# Interface mutations in a minibinder against response regulator Rcp1

The binder covered a patch of response regulator Rcp1 made of a helix bearing acidic and hydrophobic side chains, an adjacent loop, and the start of the helix that follows that loop. All structures and binding effects described here were predicted from computer models of the interface, and none was measured.

Target sequence: MSDEIQILLIEDDQDDVDLFQYALQTNAVACELNVIMQGDEIAPYLATSPSQPDIIVMDLNLPLVHGRDVLKQIKATDHFRQVPVLVLTTSSANEDRDYCYAMGANEFITKPTTLAGFNSLMSAIVHLTGTGSR

Starting binder, a 93-residue minibinder: SEQEKRDVEEIKEFVREMKKQLTPPNAFIQAALLVNLAKKLGFYRFARNVFFAAKNFPKTGDFEKLKRELDEAVEEFLRDMRSGKRGNRKRRR

On the target, D13, D15, D16 and D18 formed an acidic patch. Beside it, L19, Y22, A23, L115 and F118 offered a largely nonpolar surface, bordered by the loop from K111 to T114. The binder lay against this site with its helix 2, supported by helix 3. Each mutant was made from, and compared with, the best binder obtained up to that point, called the working design.

## Helix 2 across the loop and the acidic patch

N36D altered a binder asparagine that rested against target P112 and hydrogen bonded to its backbone. The mutant showed a large loss in predicted affinity, and no reliable binding arrangement emerged. Aspartate has nearly the shape of asparagine, but it cannot donate a hydrogen bond to a backbone carbonyl, and it brings negative charge to an already acidic site. Either difference could have been responsible.

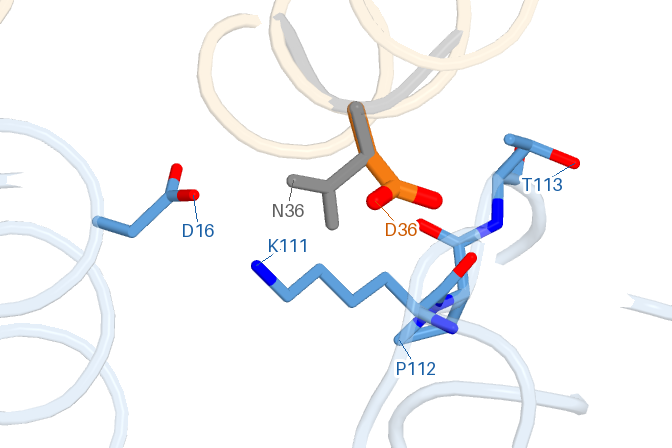
N36D overlaid on the earlier design's pose near target D16, K111, P112 and T113, with the old side chain in gray, the new one in orange and target residues in blue. Throughout, dashed lines are the polar contacts of just the one model drawn; only those that persist from model to model count as bonds in the text.

L33M replaced a binder leucine that lay along target P112, T113, T114 and L115. The computed verdict was a severely impaired binder, whose position on the target was uncertain. Methionine is also hydrophobic, so this spot may depend on the compact, branched shape of leucine, which a longer and more flexible chain does not reproduce.

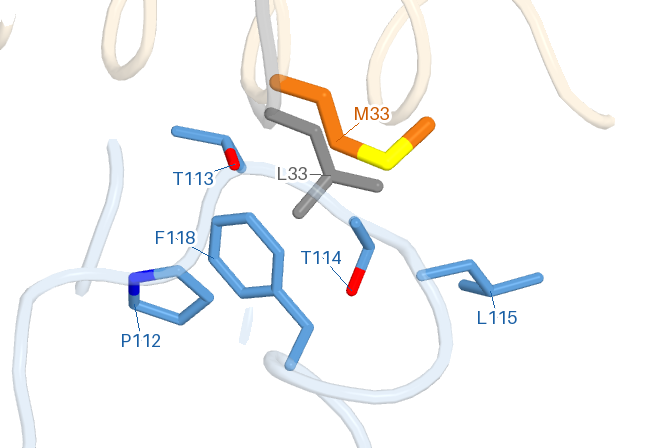
L33M beside target P112, T113, T114, L115 and F118.

N36H returned to the binder asparagine bonded to the backbone of target P112. The mutation sharply compromised predicted affinity, and the complex could not be modelled with confidence. Histidine can donate a hydrogen bond, but its ring is bulkier than an amide and probably could not present the donor in the same place.

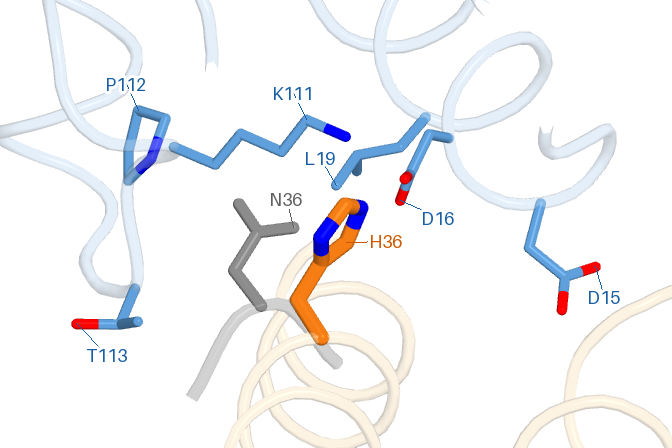
N36H among target D16, L19, K111, P112 and T113.

K39M exchanged the binder lysine that formed salt bridges with target D13 and D16. When it was introduced, predicted binding declined steeply and no dependable pose was found. Methionine keeps much of the length of lysine without the charge, which suggested that the pairing with the aspartates was what mattered.

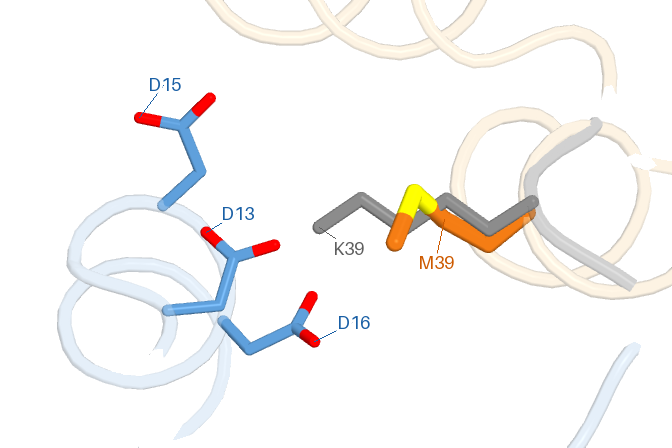
K39M overlaid on the earlier design's pose, facing target D13, D15 and D16.

N36L put a hydrocarbon side chain in place of the binder amide that bonded to target P112. Modelled affinity fell far below that of the working design, again without a credible pose. Leucine is close to asparagine in size but makes no side-chain hydrogen bonds, so it may have covered a polar backbone group while leaving it without a partner.

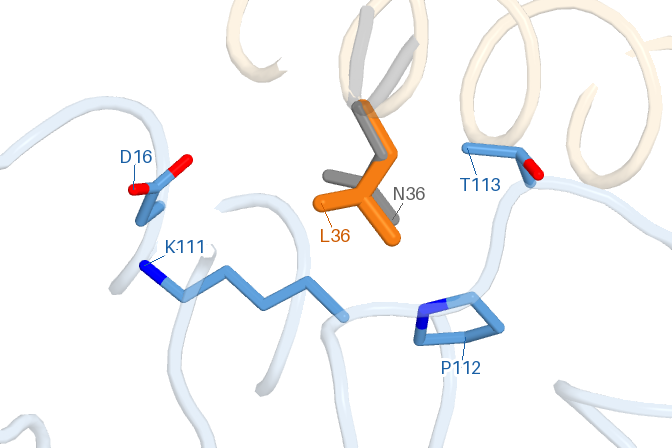
N36L overlaid on the earlier design's pose, near target D16, K111, P112 and T113.

I29W enlarged a binder residue that touched target A23 and F118. Predicted binding suffered badly, and the placement of the binder became unreliable. The space between these two target helices was probably too tight for a rigid indole ring.

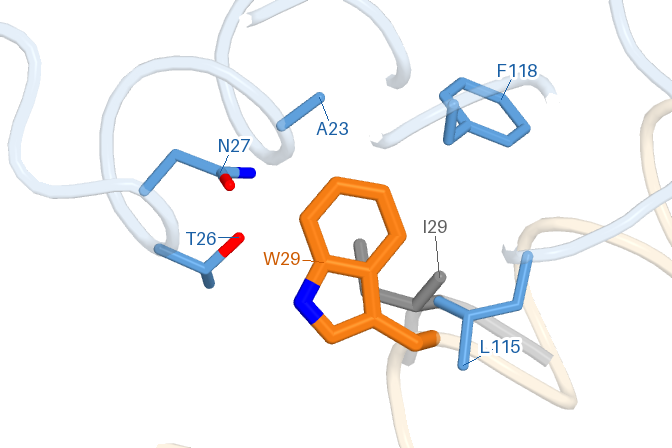
I29W near target A23, T26, L115 and F118.

N36Y+K39Y+R92L changed the binder's hydrogen-bond partner for target P112, its salt-bridge partner for target D13 and D16, and a loop arginine with no steady target contact. This mutant registered a large loss in computed affinity and gave no trustworthy complex. The effect could not be divided among the mutations, although it agreed with the earlier losses at binder positions 36 and 39. The starting sequence remained the working design.

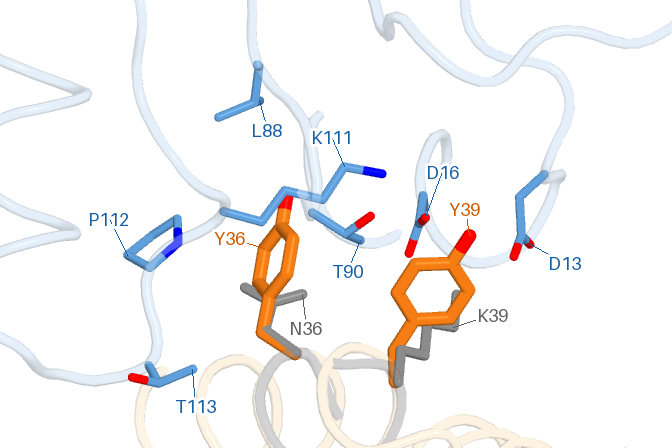
N36Y and K39Y overlaid on the earlier design's pose, near target D13, D16, K111, P112 and T113.

## The flank and hydrophobic face of helix 2

K40R replaced a binder lysine that made no consistent contact with the target. The result was predicted to be an improved binder, and it became the working design. R40 formed a hydrogen bond to target T113. Arginine reaches slightly farther than lysine and offers more donor groups, which may have helped in this version of the interface.

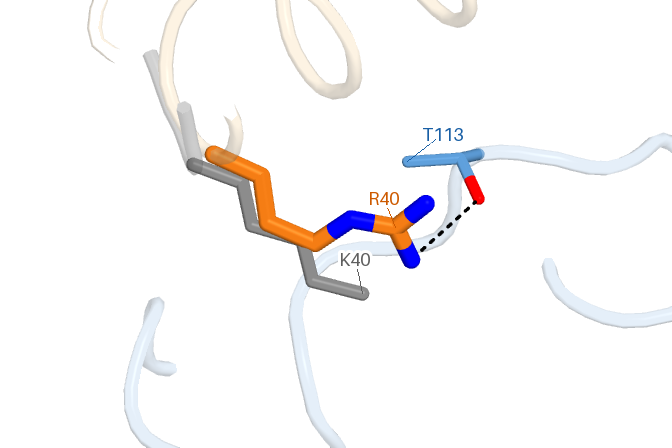
K40R beside target T113.

A32Y enlarged a binder alanine that only grazed target L19. The mutation boosted predicted affinity and was carried forward. Y32 packed against target L19 and F118, bridging hydrophobic residues from two helices. Alanine had probably left room here that an aromatic ring could fill, burying more nonpolar surface.

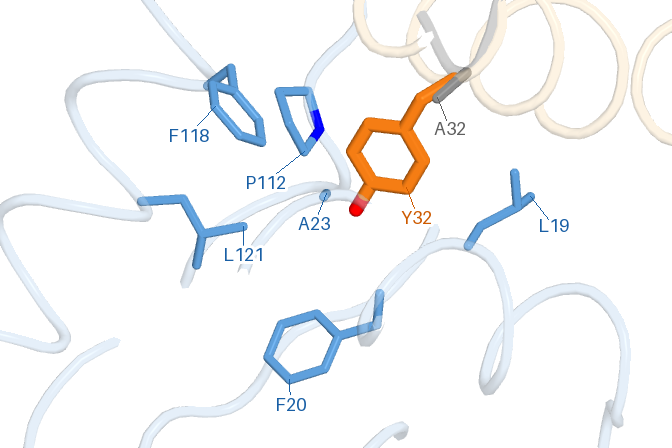
A32Y among target L19, F20, A23, P112 and F118.

I29V+V35F+E75R altered the binder isoleucine against target A23 and F118, the valine against target L19, and a helix 4 glutamate with no regular target contact. With these mutations predicted binding improved, and all three entered the working design. V29 kept the contact with target F118 but not A23. F35 retained target L19 and extended to D15 and D16, while R75 still had no steady partner on the target. The broader coverage by F35 was a plausible contributor, but none of the three was tested alone.

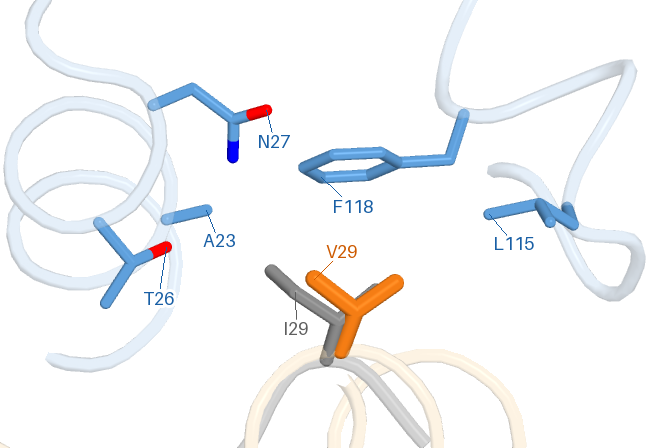
I29V near target A23, T26, L115 and F118.

## Helix 3 and the edge around target Y22

F51I replaced a phenylalanine in binder helix 3 that lay over target D15, D18 and L19. Predicted affinity slipped, and the mutation was not kept. I51 still touched target D15 and L19 but no longer reached D18, and binder F28 and Y32 both lost contact with target A23. These more distant losses suggested that isoleucine changed how the binder was seated, so the cost need not have come from reduced size alone.

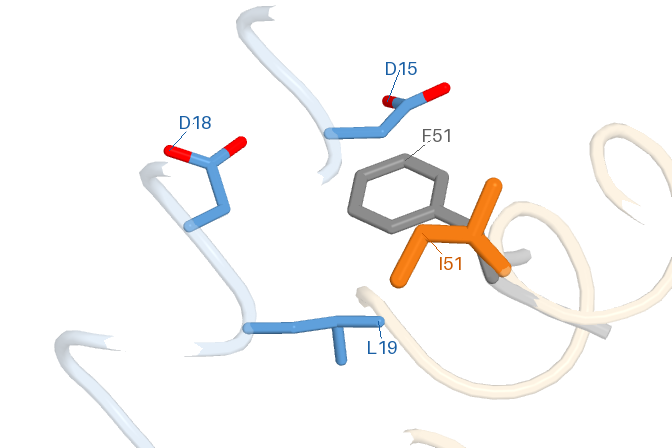
F51I beside target D15, D18 and L19.

F28L shortened a binder side chain that by now spanned target L19, Y22, A23 and T26. Modelled binding suffered greatly, and no convincing pose remained. With the surrounding binder residues as they then stood, the broad ring probably supplied packing that leucine could not replace on its own.

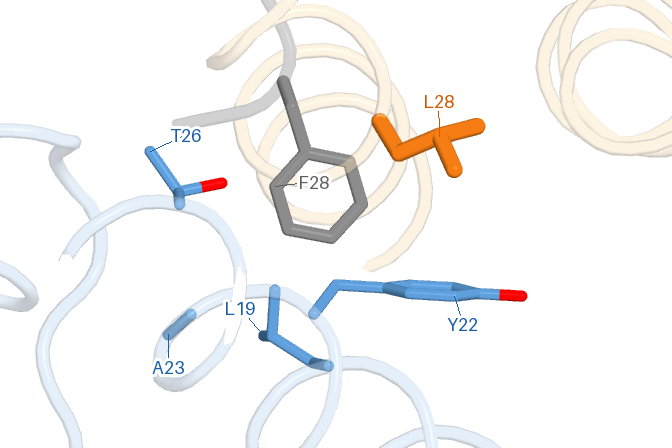
F28L near target L19, Y22, A23 and T26.

E9R+P58K+K59R changed binder P58, which packed against target Y22, along with two binder residues that had no stable target contact. The mutant showed a large predicted loss in affinity, and its binding mode was left unresolved. All else aside, extra positive charge was evidently no guarantee of a better fit to an acidic site in these models. This mutant alone could not show which mutation was responsible.

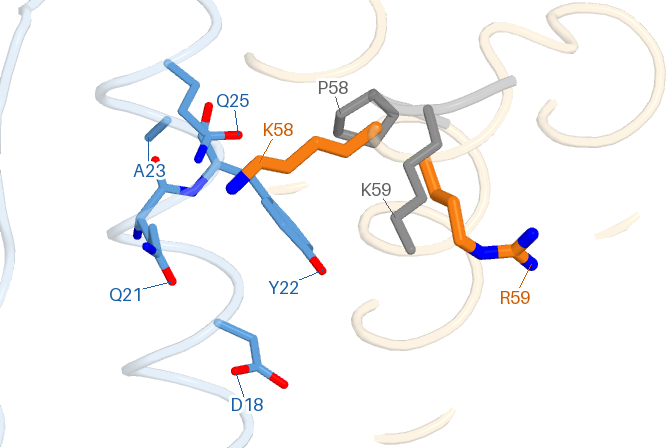
P58K and K59R overlaid on the earlier design's pose, near target D18, Q21, Y22 and Q25.

P58K was then made by itself, replacing only the binder proline next to target Y22. The prediction was again a severely impaired binder with no reliable pose. This mutation was therefore sufficient to produce a loss like that of the preceding mutant, although E9R and K59R were not thereby shown to be harmless. A long, positively charged side chain may have fitted poorly here, but the contacts did not establish why.

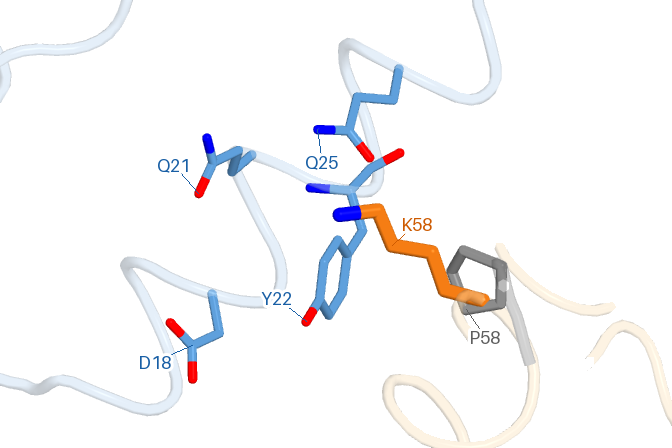
P58K overlaid on the earlier design's pose, near target D18, Q21, Y22 and Q25.

F28L+F51A+P58D changed three binder residues together: F28 on target L19, Y22, A23 and T26, F51 on target D15, D18 and L19, and P58 on target Y22. The combination boosted predicted affinity and became the working design. L28 touched target Y22 and T26, A51 touched D15 and L19, and D58 kept the contact with Y22. Elsewhere, binder V29 gained target A23, and binder Y32 gained target F20 and P112.

The gain came even though F28L alone had been very damaging and other mutations at binder positions 51 and 58 had lowered predicted affinity. Removing both phenylalanine rings may have let helix 2 settle more closely, with Y32 taking on more of the packing. No single mutation could be credited, but the result showed that a substitution's predicted effect can depend on the changes that accompany it.

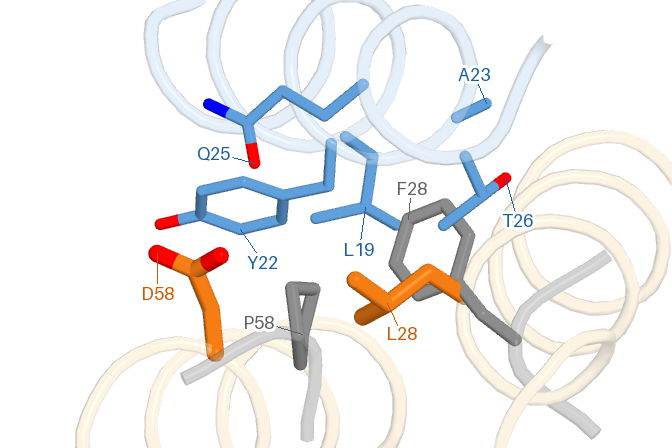
F28L and P58D near target L19, Y22, A23, Q25 and T26.

## The acidic patch and the rim of the interface

F35R replaced the binder ring that covered target D15, D16 and L19. When it was introduced, predicted binding declined sharply. R35 packed against target D15 and formed a salt bridge with it, but lost D16 and L19, and the binder shifted on the target. Binder V29 traded target F118 for Y22 and L115, and binder L33 picked up F118, while binder Y32 lost target F20 and A23. The new charge pair apparently could not make up for the loss of hydrophobic cover over target L19 and the disturbed seating of Y32.

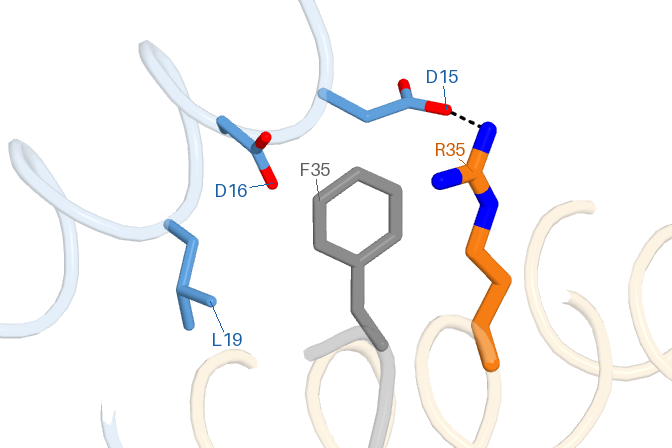
F35R beside target D15, D16 and L19.

R40K restored the original lysine at a binder position where arginine now only brushed target T113. Modelled affinity was essentially preserved, and the working design kept R40. K40 made similarly marginal contact with target T113. The hydrogen bond seen when arginine was first introduced was no longer a steady feature, which probably explained why the reversal mattered so little.

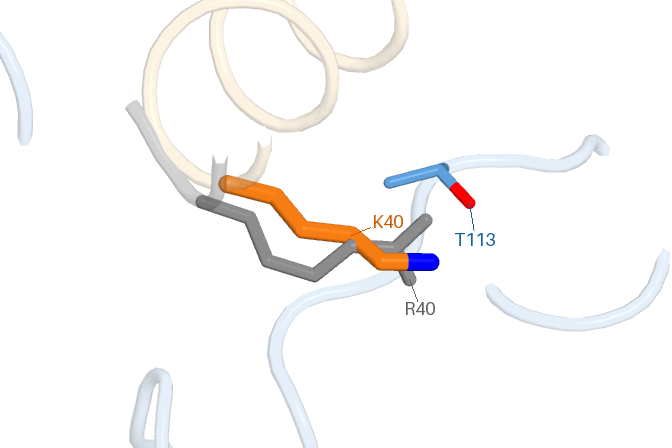
R40K beside target T113.

L28Y returned an aromatic ring to the binder position resting on target Y22 and T26. Predicted binding was largely unaffected, and L28 was retained. Y28 touched the same target residues and added no others. In the remodelled interface this position seemed to lie at the rim, where a larger side chain could be accommodated without adding useful packing.

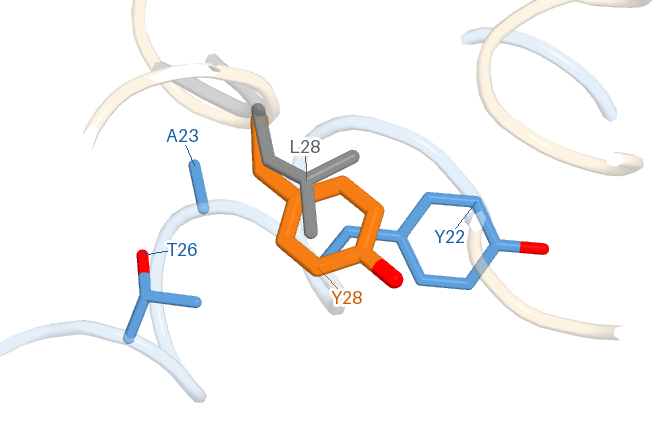
L28Y near target Y22, A23 and T26.

R40E reversed the charge of the binder residue at the fringe of target T113. The mutant showed no appreciable change in computed affinity, and the working design was left as it was. E40 also made only glancing contact with target T113. The similar behavior of arginine, lysine and glutamate suggested that this position now contributed little, whatever its charge.

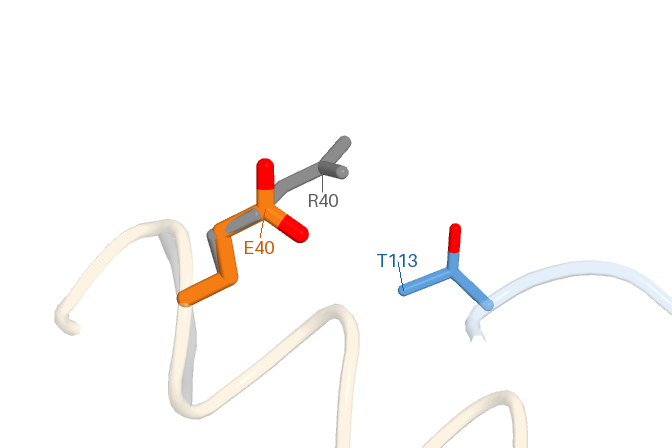
R40E beside target T113.

## The interface as a whole

The best design overall was the one established by F28L+F51A+P58D, which also carried the earlier K40R, A32Y and I29V+V35F+E75R. It was predicted to bind far better than the starting design, and its interface was modelled with confidence.

Final binder sequence: SEQEKRDVEEIKEFVREMKKQLTPPNALVQAYLLFNLAKRLGFYRFARNVAFAAKNFDKTGDFEKLKRELDEAVREFLRDMRSGKRGNRKRRR

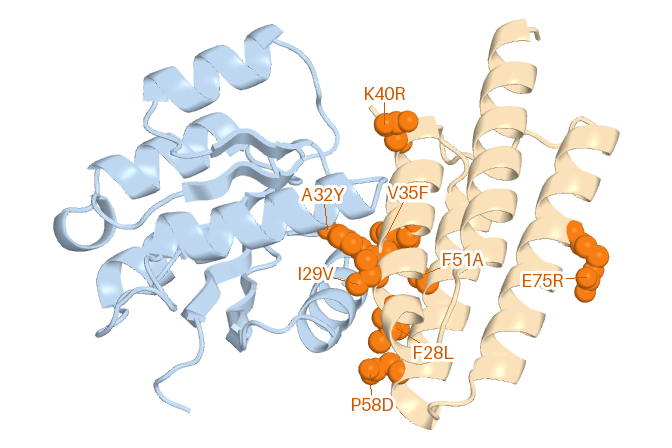
The whole final complex, with the target in pale blue, the binder in pale orange and the side chains that differ from the start as orange spheres.

The predictions favored a binder whose helix 2 combined closely fitted hydrophobic packing with specific polar anchors. One anchor was an asparagine at binder position 36, hydrogen bonded to the backbone of target P112 and packed against K111. The other was a lysine at position 39, paired with target D13 and D16. Around them, the models favored leucine at binder position 33 along target P112 to L115, a modest aliphatic residue at 29 against target A23 and F118, and a tyrosine at 32 reaching target L19, F20, A23, P112 and F118. Position 35 was best served by a hydrophobic residue over target L19, phenylalanine in the final design.

Binder L37 added packing on target T113. From helix 3, A51 and A54 lay against target L19, K55 formed salt bridges with target D15 and D18, and D58 touched target Y22. Of these, L37, A54 and K55 were never varied. Binder positions 28, 51 and 58 were best treated as a group, since L28, A51 and D58 were favored together. In that setting position 28 accepted leucine or tyrosine, and position 40 tolerated either charge.

The predictions argued against replacing binder N36, removing the charge at 39, and placing methionine at 33, tryptophan at 29, isoleucine at 51 or lysine at 58. They also disfavored shrinking binder F28 without the accompanying changes, and giving up the hydrophobic cover at position 35 for a salt bridge, however inviting the target's nearby aspartates appeared.